User: The target is an Ig-like domain-containing protein from teleost fish.

Target sequence: MTPSICFLLCWLALPLQGLEIFNPEEVEYIRSNATATVGGSVTLGCGTVAPTIYIWGFTKPGTDNNVAVAHNYGLGPKVQAQFGSLGRIQLQENSSALVIEELQKDAAGMYTCQALFDTDEGARITFYFTRLEVEDN

Starting nanobody, numbered sequentially: EVQLVESGGGLVQTGDSLRLSCAASGSDFGATIMAWFRQAPGKQRELVARVIGGFSTRYADFAKVRFTISRDTAKQTVYLQMSSLRPEDTAVYYCAVKAYLGFYWGQGTQVTVSS

The predicted pose of the binder on its target:
Amino acid sequence: MTPSICFLLCWLALPLQGLEIFNPEEVEYIRSNATATVGGSVTLGCGTVAPTIYIWGFTKPGTDNNVAVAHNYGLGPKVQAQFGSLGRIQLQENSSALVIEELQKDAAGMYTCQALFDTDEGARITFYFTRLEVEDN
Amino acid sequence: EVQLVESGGGLVQTGDSLRLSCAASGSDFGATIMAWFRQAPGKQRELVARVIGGFSTRYADFAKVRFTISRDTAKQTVYLQMSSLRPEDTAVYYCAVKAYLGFYWGQGTQVTVSS
Repeated sequence: MTPSICFLLCWLALPLQGLEIFNPEEVEYIRSNATATVGGSVTLGCGTVAPTIYIWGFTKPGTDNNVAVAHNYGLGPKVQAQFGSLGRIQLQENSSALVIEELQKDAAGMYTCQALFDTDEGARITFYFTRLEVEDN
Repeated sequence: EVQLVESGGGLVQTGDSLRLSCAASGSDFGATIMAWFRQAPGKQRELVARVIGGFSTRYADFAKVRFTISRDTAKQTVYLQMSSLRPEDTAVYYCAVKAYLGFYWGQGTQVTVSS
């Protein structure tokens, strides 16, 4: 009878250490909807607790093409200029929210914020999905 | 897709220092996490250090005193400064990156520390 050998061998066979941060299977997903008007403005939220870092992405309706649009990695906001077809995209210094002004019809789609929290117990990621509809005037 | 180019490994003596570099290139608007892992002969791959965003760092216990991770966000390059190297630090060192989408590994660079 050697049940303790099984437990020791199981511990010695643990998977690669530290990979949990690169495989966020234990993530939170929060979904919402928003509606705005062509030429108007919208603010899309990324939670109420300030993350260590965050990054926003966009997926055009009917596609799987999810692309990064804007982020703040703790060194100030950065926005990719080639996404002007959505409207005027902005991030503010003290907010993780995505602001789109002068909205274009093509701004309709799925917006994803990845909010990453670097805690003493490890890193955690919350995904905020907002489906944006843009209506004509 | 992200591509990773590692450099800086080699053969050194106990007590020496080495600096590893890994440059990430490609789409995805910059890496969210950059990290170094290592794999010694007969052992599993283990985290050495990681940086989240531009400044949030964590280290494995064996690395806390002797190793420093840093990142040049403009160049999307991560460094590992290794000091007071010991024979037990002998391993293949791997750069790893979490992009906006996906996880990427470098091919590894050998570090060998002789007595």

All structures and binding outcomes here come from computational prediction, with nothing measured in an assay.

Would F103L be a step backward for this binder?

Expert: Yes, predicted binding worsens. Phe103 in CDR3 rests against the target's Phe22, whereas leucine finds no steady partner and the binder shifts. The broad aromatic ring probably fits this hydrophobic spot better. The starting design remains the template.

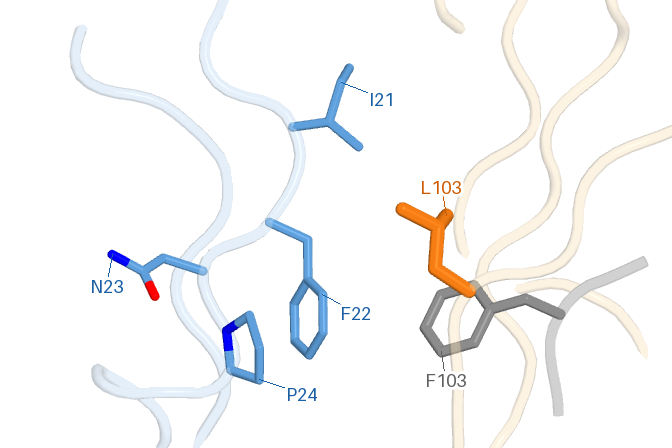
F103L near the target's Ile21 and Phe22, with the old side chain gray, the new one orange and target residues blue. These views use one predicted model apiece and draw its polar contacts as dashes; the text goes by what most predictions agree on, which may be fewer bonds.

User: Statement: A35T with S56E would impair recognition of the target. True?

Expert: True, predicted recognition is severely impaired. Ala35 in CDR1 has no stable target contact, while Ser56 in CDR2 hydrogen-bonds to the target's Asp118. The mutant cannot be placed reliably. Glutamate might repel that aspartate, but the two edits' effects cannot be separated, and neither is kept.

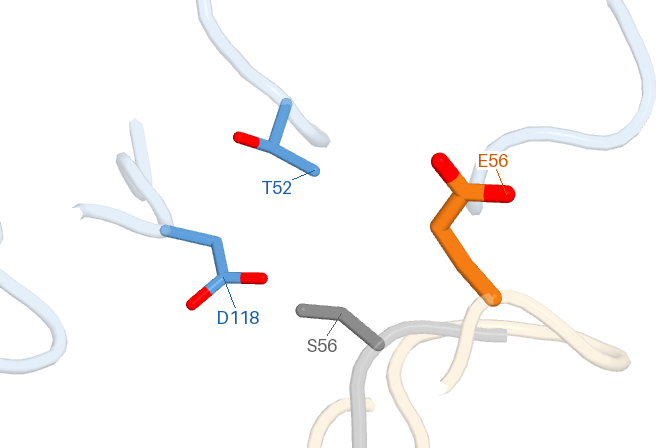
S56E beside the target's Thr52 and Asp118.

User: Is binding enhanced by Y100W?

Expert: Yes, predicted binding is enhanced. Tyr100 in CDR3 lies across the target's Ile55, Val67 and Ala68 and hydrogen-bonds to Gly57 and Asn66. Tryptophan gives up those bonds but keeps Ile55 and a backbone bond to Gln114, and reaches Thr112 and Phe127. Its larger ring may cover these strands better. The binder also shifts, bringing its Phe29 onto the target's Gly57, Asn66 and Val67. This mutant becomes the template.

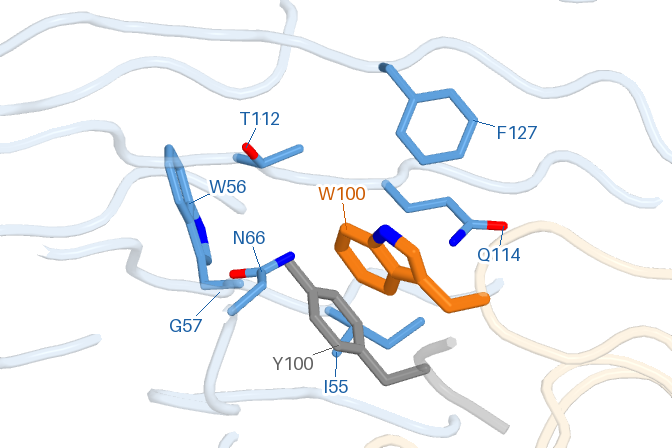
Y100W among the target's Ile55, Asn66, Thr112, Gln114 and Phe127.

User: Does S56T improve affinity for the target?

Expert: No, predicted affinity drops sharply, and no dependable binding arrangement emerges. Threonine retains a hydroxyl like the one Ser56 offers the target's Asp118, so its extra methyl group may crowd the site or turn that hydroxyl away. Serine stays.

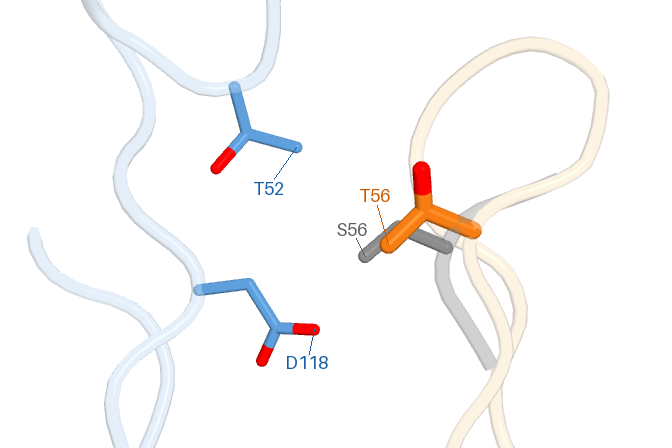
S56T with the target's Thr52 and Asp118.

User: Should I expect D28A with S56D to boost binding?

Expert: No, expect a steep decline, with the binder's position left uncertain. Asp28 in CDR1 only grazes the target's Ala68, while aspartate at 56 would replace a hydrogen-bond donor to the target's Asp118 with a like charge. That makes S56D the likelier cause, though it is not isolated. Both edits are dropped.

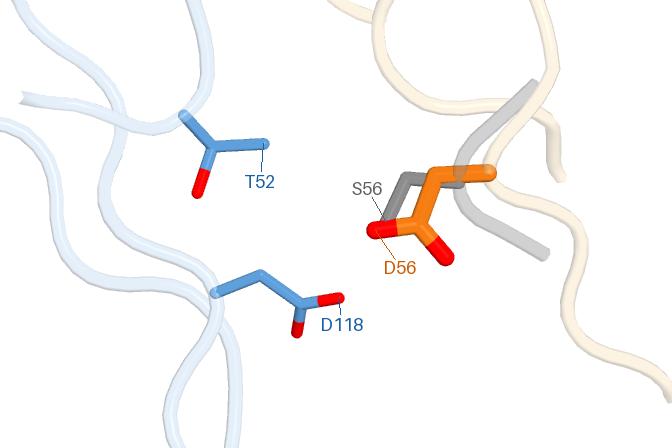
S56D next to the target's Thr52 and Asp118.

User: Does F29Y cost us anything in binding?

Expert: Yes, much of the predicted binding is lost. Phe29 in CDR1 sits against the target's Ile55, Gly57, Asn66, Val67 and Ala68, but tyrosine merely brushes Ala68. The binder moves, and its Trp100 loses the backbone bond to the target's Gln114. The added hydroxyl may be hard to bury here, so phenylalanine stays.

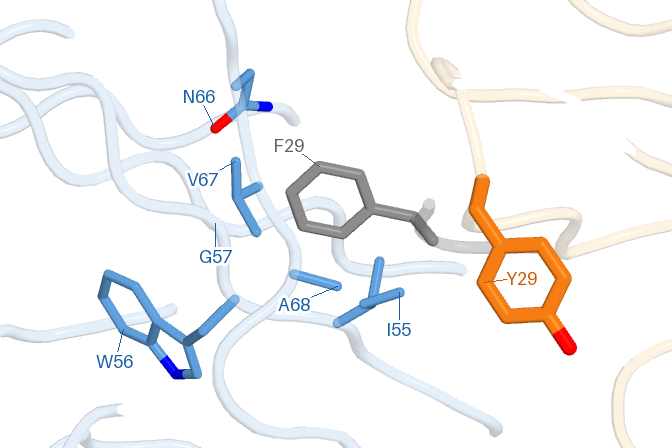
F29Y near the target's Ile55, Gly57, Asn66, Val67 and Ala68.

User: Would T32P set this binder back?

Expert: Yes, a long way, according to the prediction. Thr32 in CDR1 touches the target's Ile53 and Ile55, while proline meets Tyr73 instead and the binder shifts. Proline restricts the backbone and lacks a hydroxyl, either of which could matter. The template is unchanged.

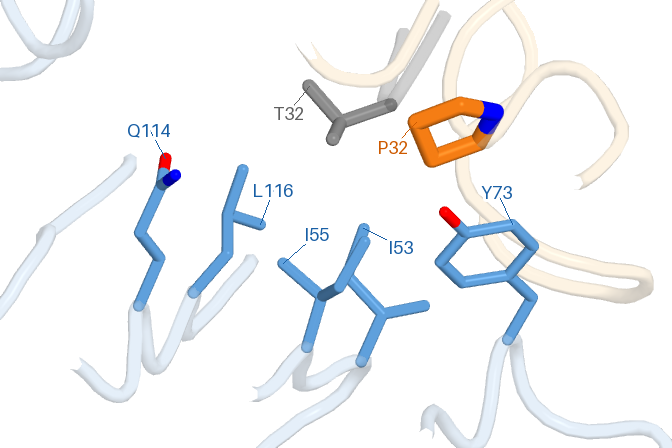
T32P among the target's Ile53, Ile55, Tyr73 and Gln114.

User: Statement: R50E would impair recognition. True?

Expert: True, predicted recognition suffers badly. Arg50 in CDR2 forms a salt bridge with the target's Asp118, and the glutamate mutant has no trustworthy placement. Reversing the charge probably turns attraction into repulsion. Arginine is retained.

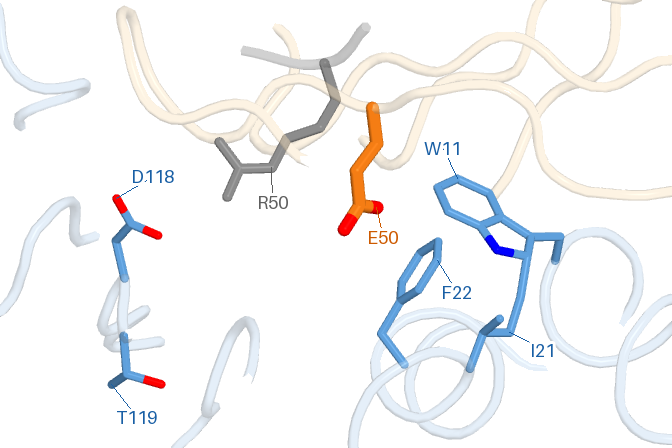
R50E near the target's Ile21, Phe22 and Asp118.

User: Does the G30L mutant show enhanced binding?

Expert: Yes, in the prediction it does. Gly30 in CDR1 hardly reaches the target's Tyr73. Leucine nestles against Ile55, His71 and Tyr73 and makes a backbone hydrogen bond to Tyr73, as does the binder's neighbouring Ala31. Although the binder's Phe29 loses contacts, leucine seems to fill a hydrophobic space that glycine cannot. G30L joins the template.

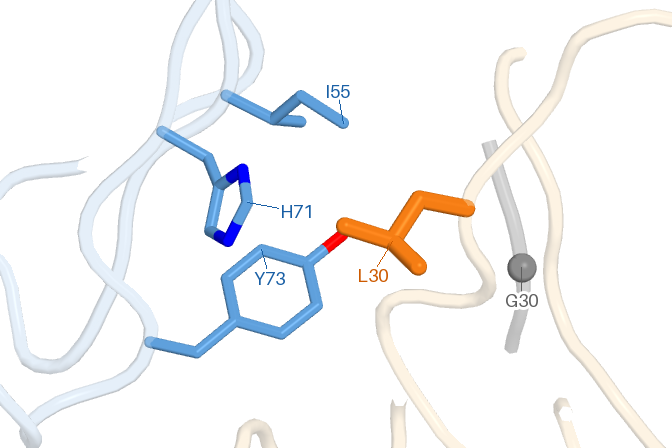
G30L with the target's Ile55, His71 and Tyr73.

User: Can you tell me whether A31P improves affinity?

Expert: Predicted affinity falls a great deal. Ala31 in CDR1 makes that backbone hydrogen bond to the target's Tyr73, which proline scarcely touches. Proline has no backbone NH to donate and may also bend the loop unfavorably: the binder's Thr32 loses contact with the target's Tyr73 and Gln114. Alanine stays.

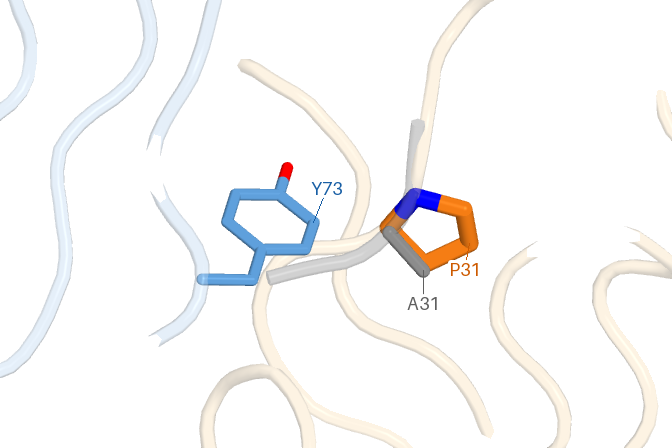
A31P beside the target's Tyr73.

User: Should I expect a boost from I52R with G53I?

Expert: No, expect a large decline, with no convincing modelled complex. In CDR2, Ile52 lies against the target's Ile53, Leu116 and Asp118, and Gly53 skims its Ile53 and Tyr73. Arginine would bring charge to a largely hydrophobic patch, and isoleucine would add bulk to the loop. Either could be responsible, and neither is carried forward.

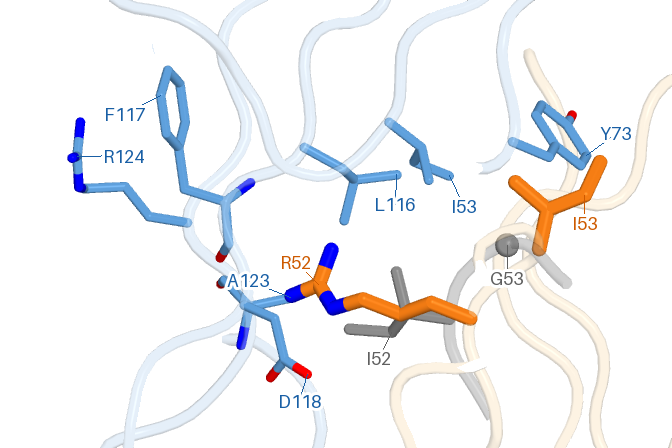
I52R and G53I, laid onto the template's pose, near the target's Ile53, Tyr73, Leu116 and Asp118.

User: Is there a binding cost to G54A?

Expert: No, predicted binding holds about level. Gly54 in CDR2 shares a backbone-to-backbone hydrogen bond with the target's Tyr73. Alanine preserves it and adds contact with Leu75, while the binder's Trp100 loses a bond to the backbone of the target's Asn66. The methyl group appears to fit without a net gain, so the template stays as it is.

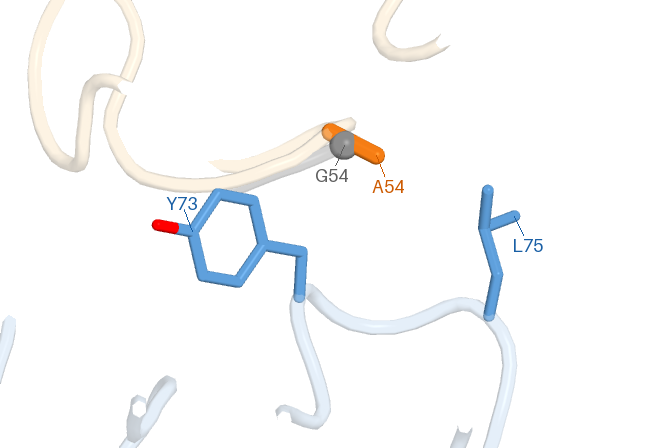
G54A with the target's Tyr73 and Leu75.

User: Would F103I be a step backward?

Expert: Yes, predicted binding worsens greatly. In this template, Phe103 spans the target's Gly18, Ile21 and Phe22, while isoleucine reaches only Phe22. The binder's Thr32 also loses a hydrogen bond to the target's Gln114. As with leucine, a smaller aliphatic side chain seems a poor substitute for the ring, which is kept.

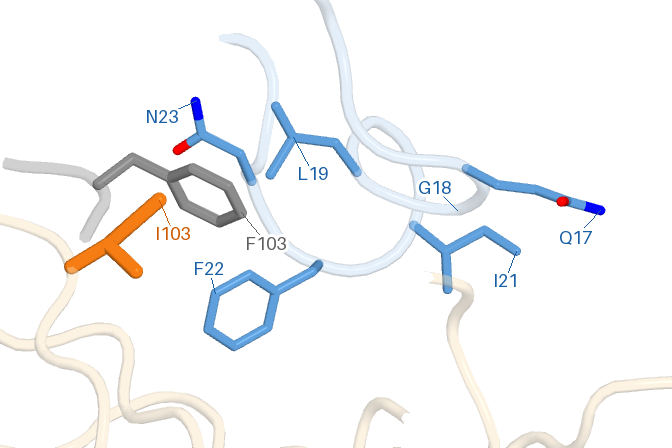
F103I near the target's Gly18, Ile21 and Phe22.

User: Statement: T32S with G54A would impair recognition. True?

Expert: Not true; predicted recognition improves. Serine keeps Thr32's hydrogen bond to the target's Gln114 and trades contacts with Ile53 and Tyr73 for Leu116. Ala54 keeps its backbone bond to the target's Tyr73 and leans on both that residue and Leu75. Since G54A alone makes little difference, the gain probably comes from T32S or from the pairing. The smaller serine may let CDR1 settle differently, as the binder's Leu30 leaves the target's Tyr73 and gains Ala68 and Gln80. Both edits enter the template.

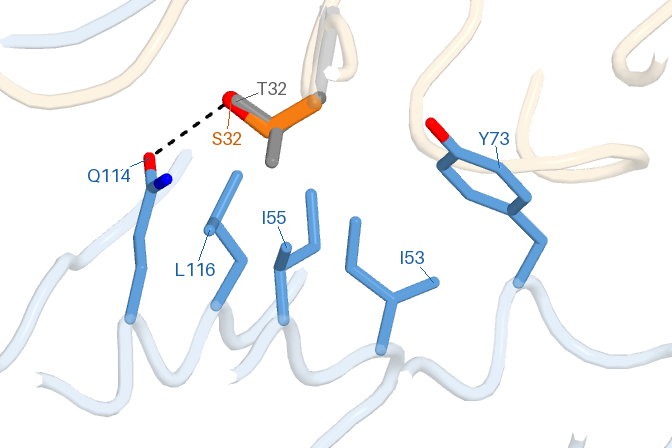
T32S among the target's Ile53, Tyr73, Gln114 and Leu116.

User: Is binding enhanced by L101R?

Expert: No, predicted binding is diminished. Leu101 in CDR3 rests on the target's Phe127, whereas arginine hydrogen-bonds to the backbone of Asp64 instead. That polar contact, probably exposed to water, seems not to repay the lost hydrophobic one. Leucine stays.

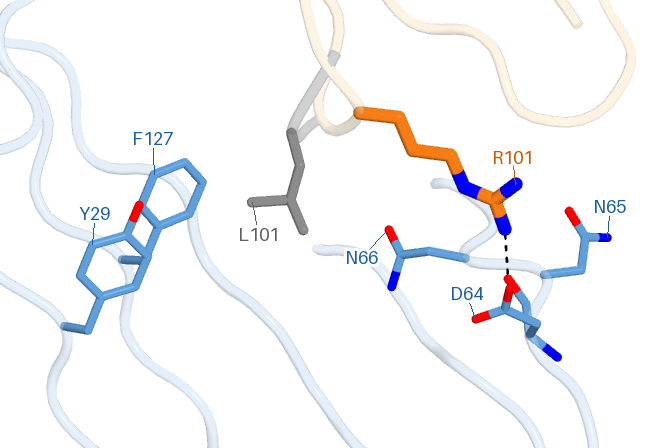
L101R near the target's Asp64 and Phe127.

User: Does D28N improve affinity?

Expert: No, predicted affinity is essentially steady. Aspartate and asparagine at this CDR1 position both touch the target's Val67, suggesting that the charge matters little. The template keeps Asp28.

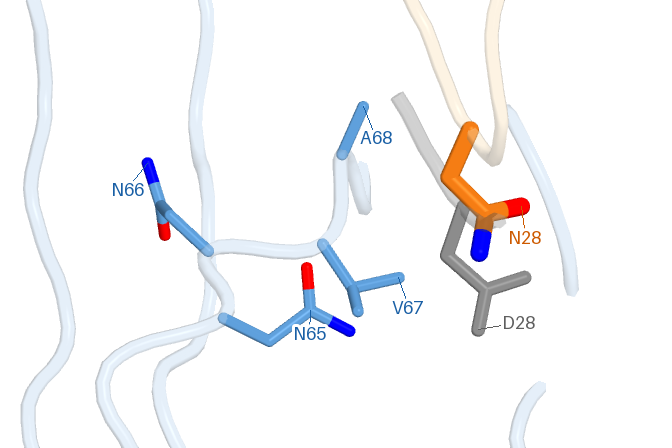
D28N beside the target's Asn66, Val67 and Ala68.

User: Which design is best overall?

Expert: The one carrying G30L, T32S, G54A and Y100W. It is predicted to bind far better than the starting nanobody, and its interface is modelled with confidence.

Final sequence: EVQLVESGGGLVQTGDSLRLSCAASGSDFLASIMAWFRQAPGKQRELVARVIGAFSTRYADFAKVRFTISRDTAKQTVYLQMSSLRPEDTAVYYCAVKAWLGFYWGQGTQVTVSS

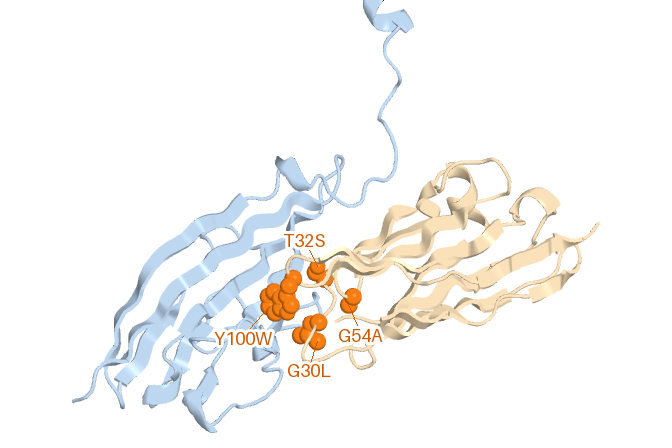
The whole final complex, with the target pale blue, the binder pale orange and side chains that differ from the start as orange spheres.

User: What does this target want from a binder?

Expert: The predictions favor hydrophobic coverage of its strands and nearby loops. The binder's Trp100 and Leu30 flank the target's Ile55, Leu101 meets Phe127, Ile52 meets Ile53 and Leu116, and the aromatic Phe103 covers Ile21 and Phe22.

At the target's acidic Asp118 and Asp120, they favor positive charge and a compact hydrogen-bond donor. The binder's Arg50 and Ser56 engage Asp118, while Arg58, which is never varied, bridges both aspartates. Small residues suit the other polar contacts: Ala31 and Ala54 bond through their backbones to the target's Tyr73, and Ser32 bonds to its Gln114. Binder position 28 accepts aspartate or asparagine.

The predictions argue against glutamate at binder position 50, proline at 31 or 32, arginine at 101, and leucine or isoleucine at 103. They also disfavor tyrosine at 29, though Phe29 is no longer a main contact in the final design. Even threonine fares poorly at 56, and acidic residues there, like added bulk at 52 and 53, are suspect on the evidence of paired edits.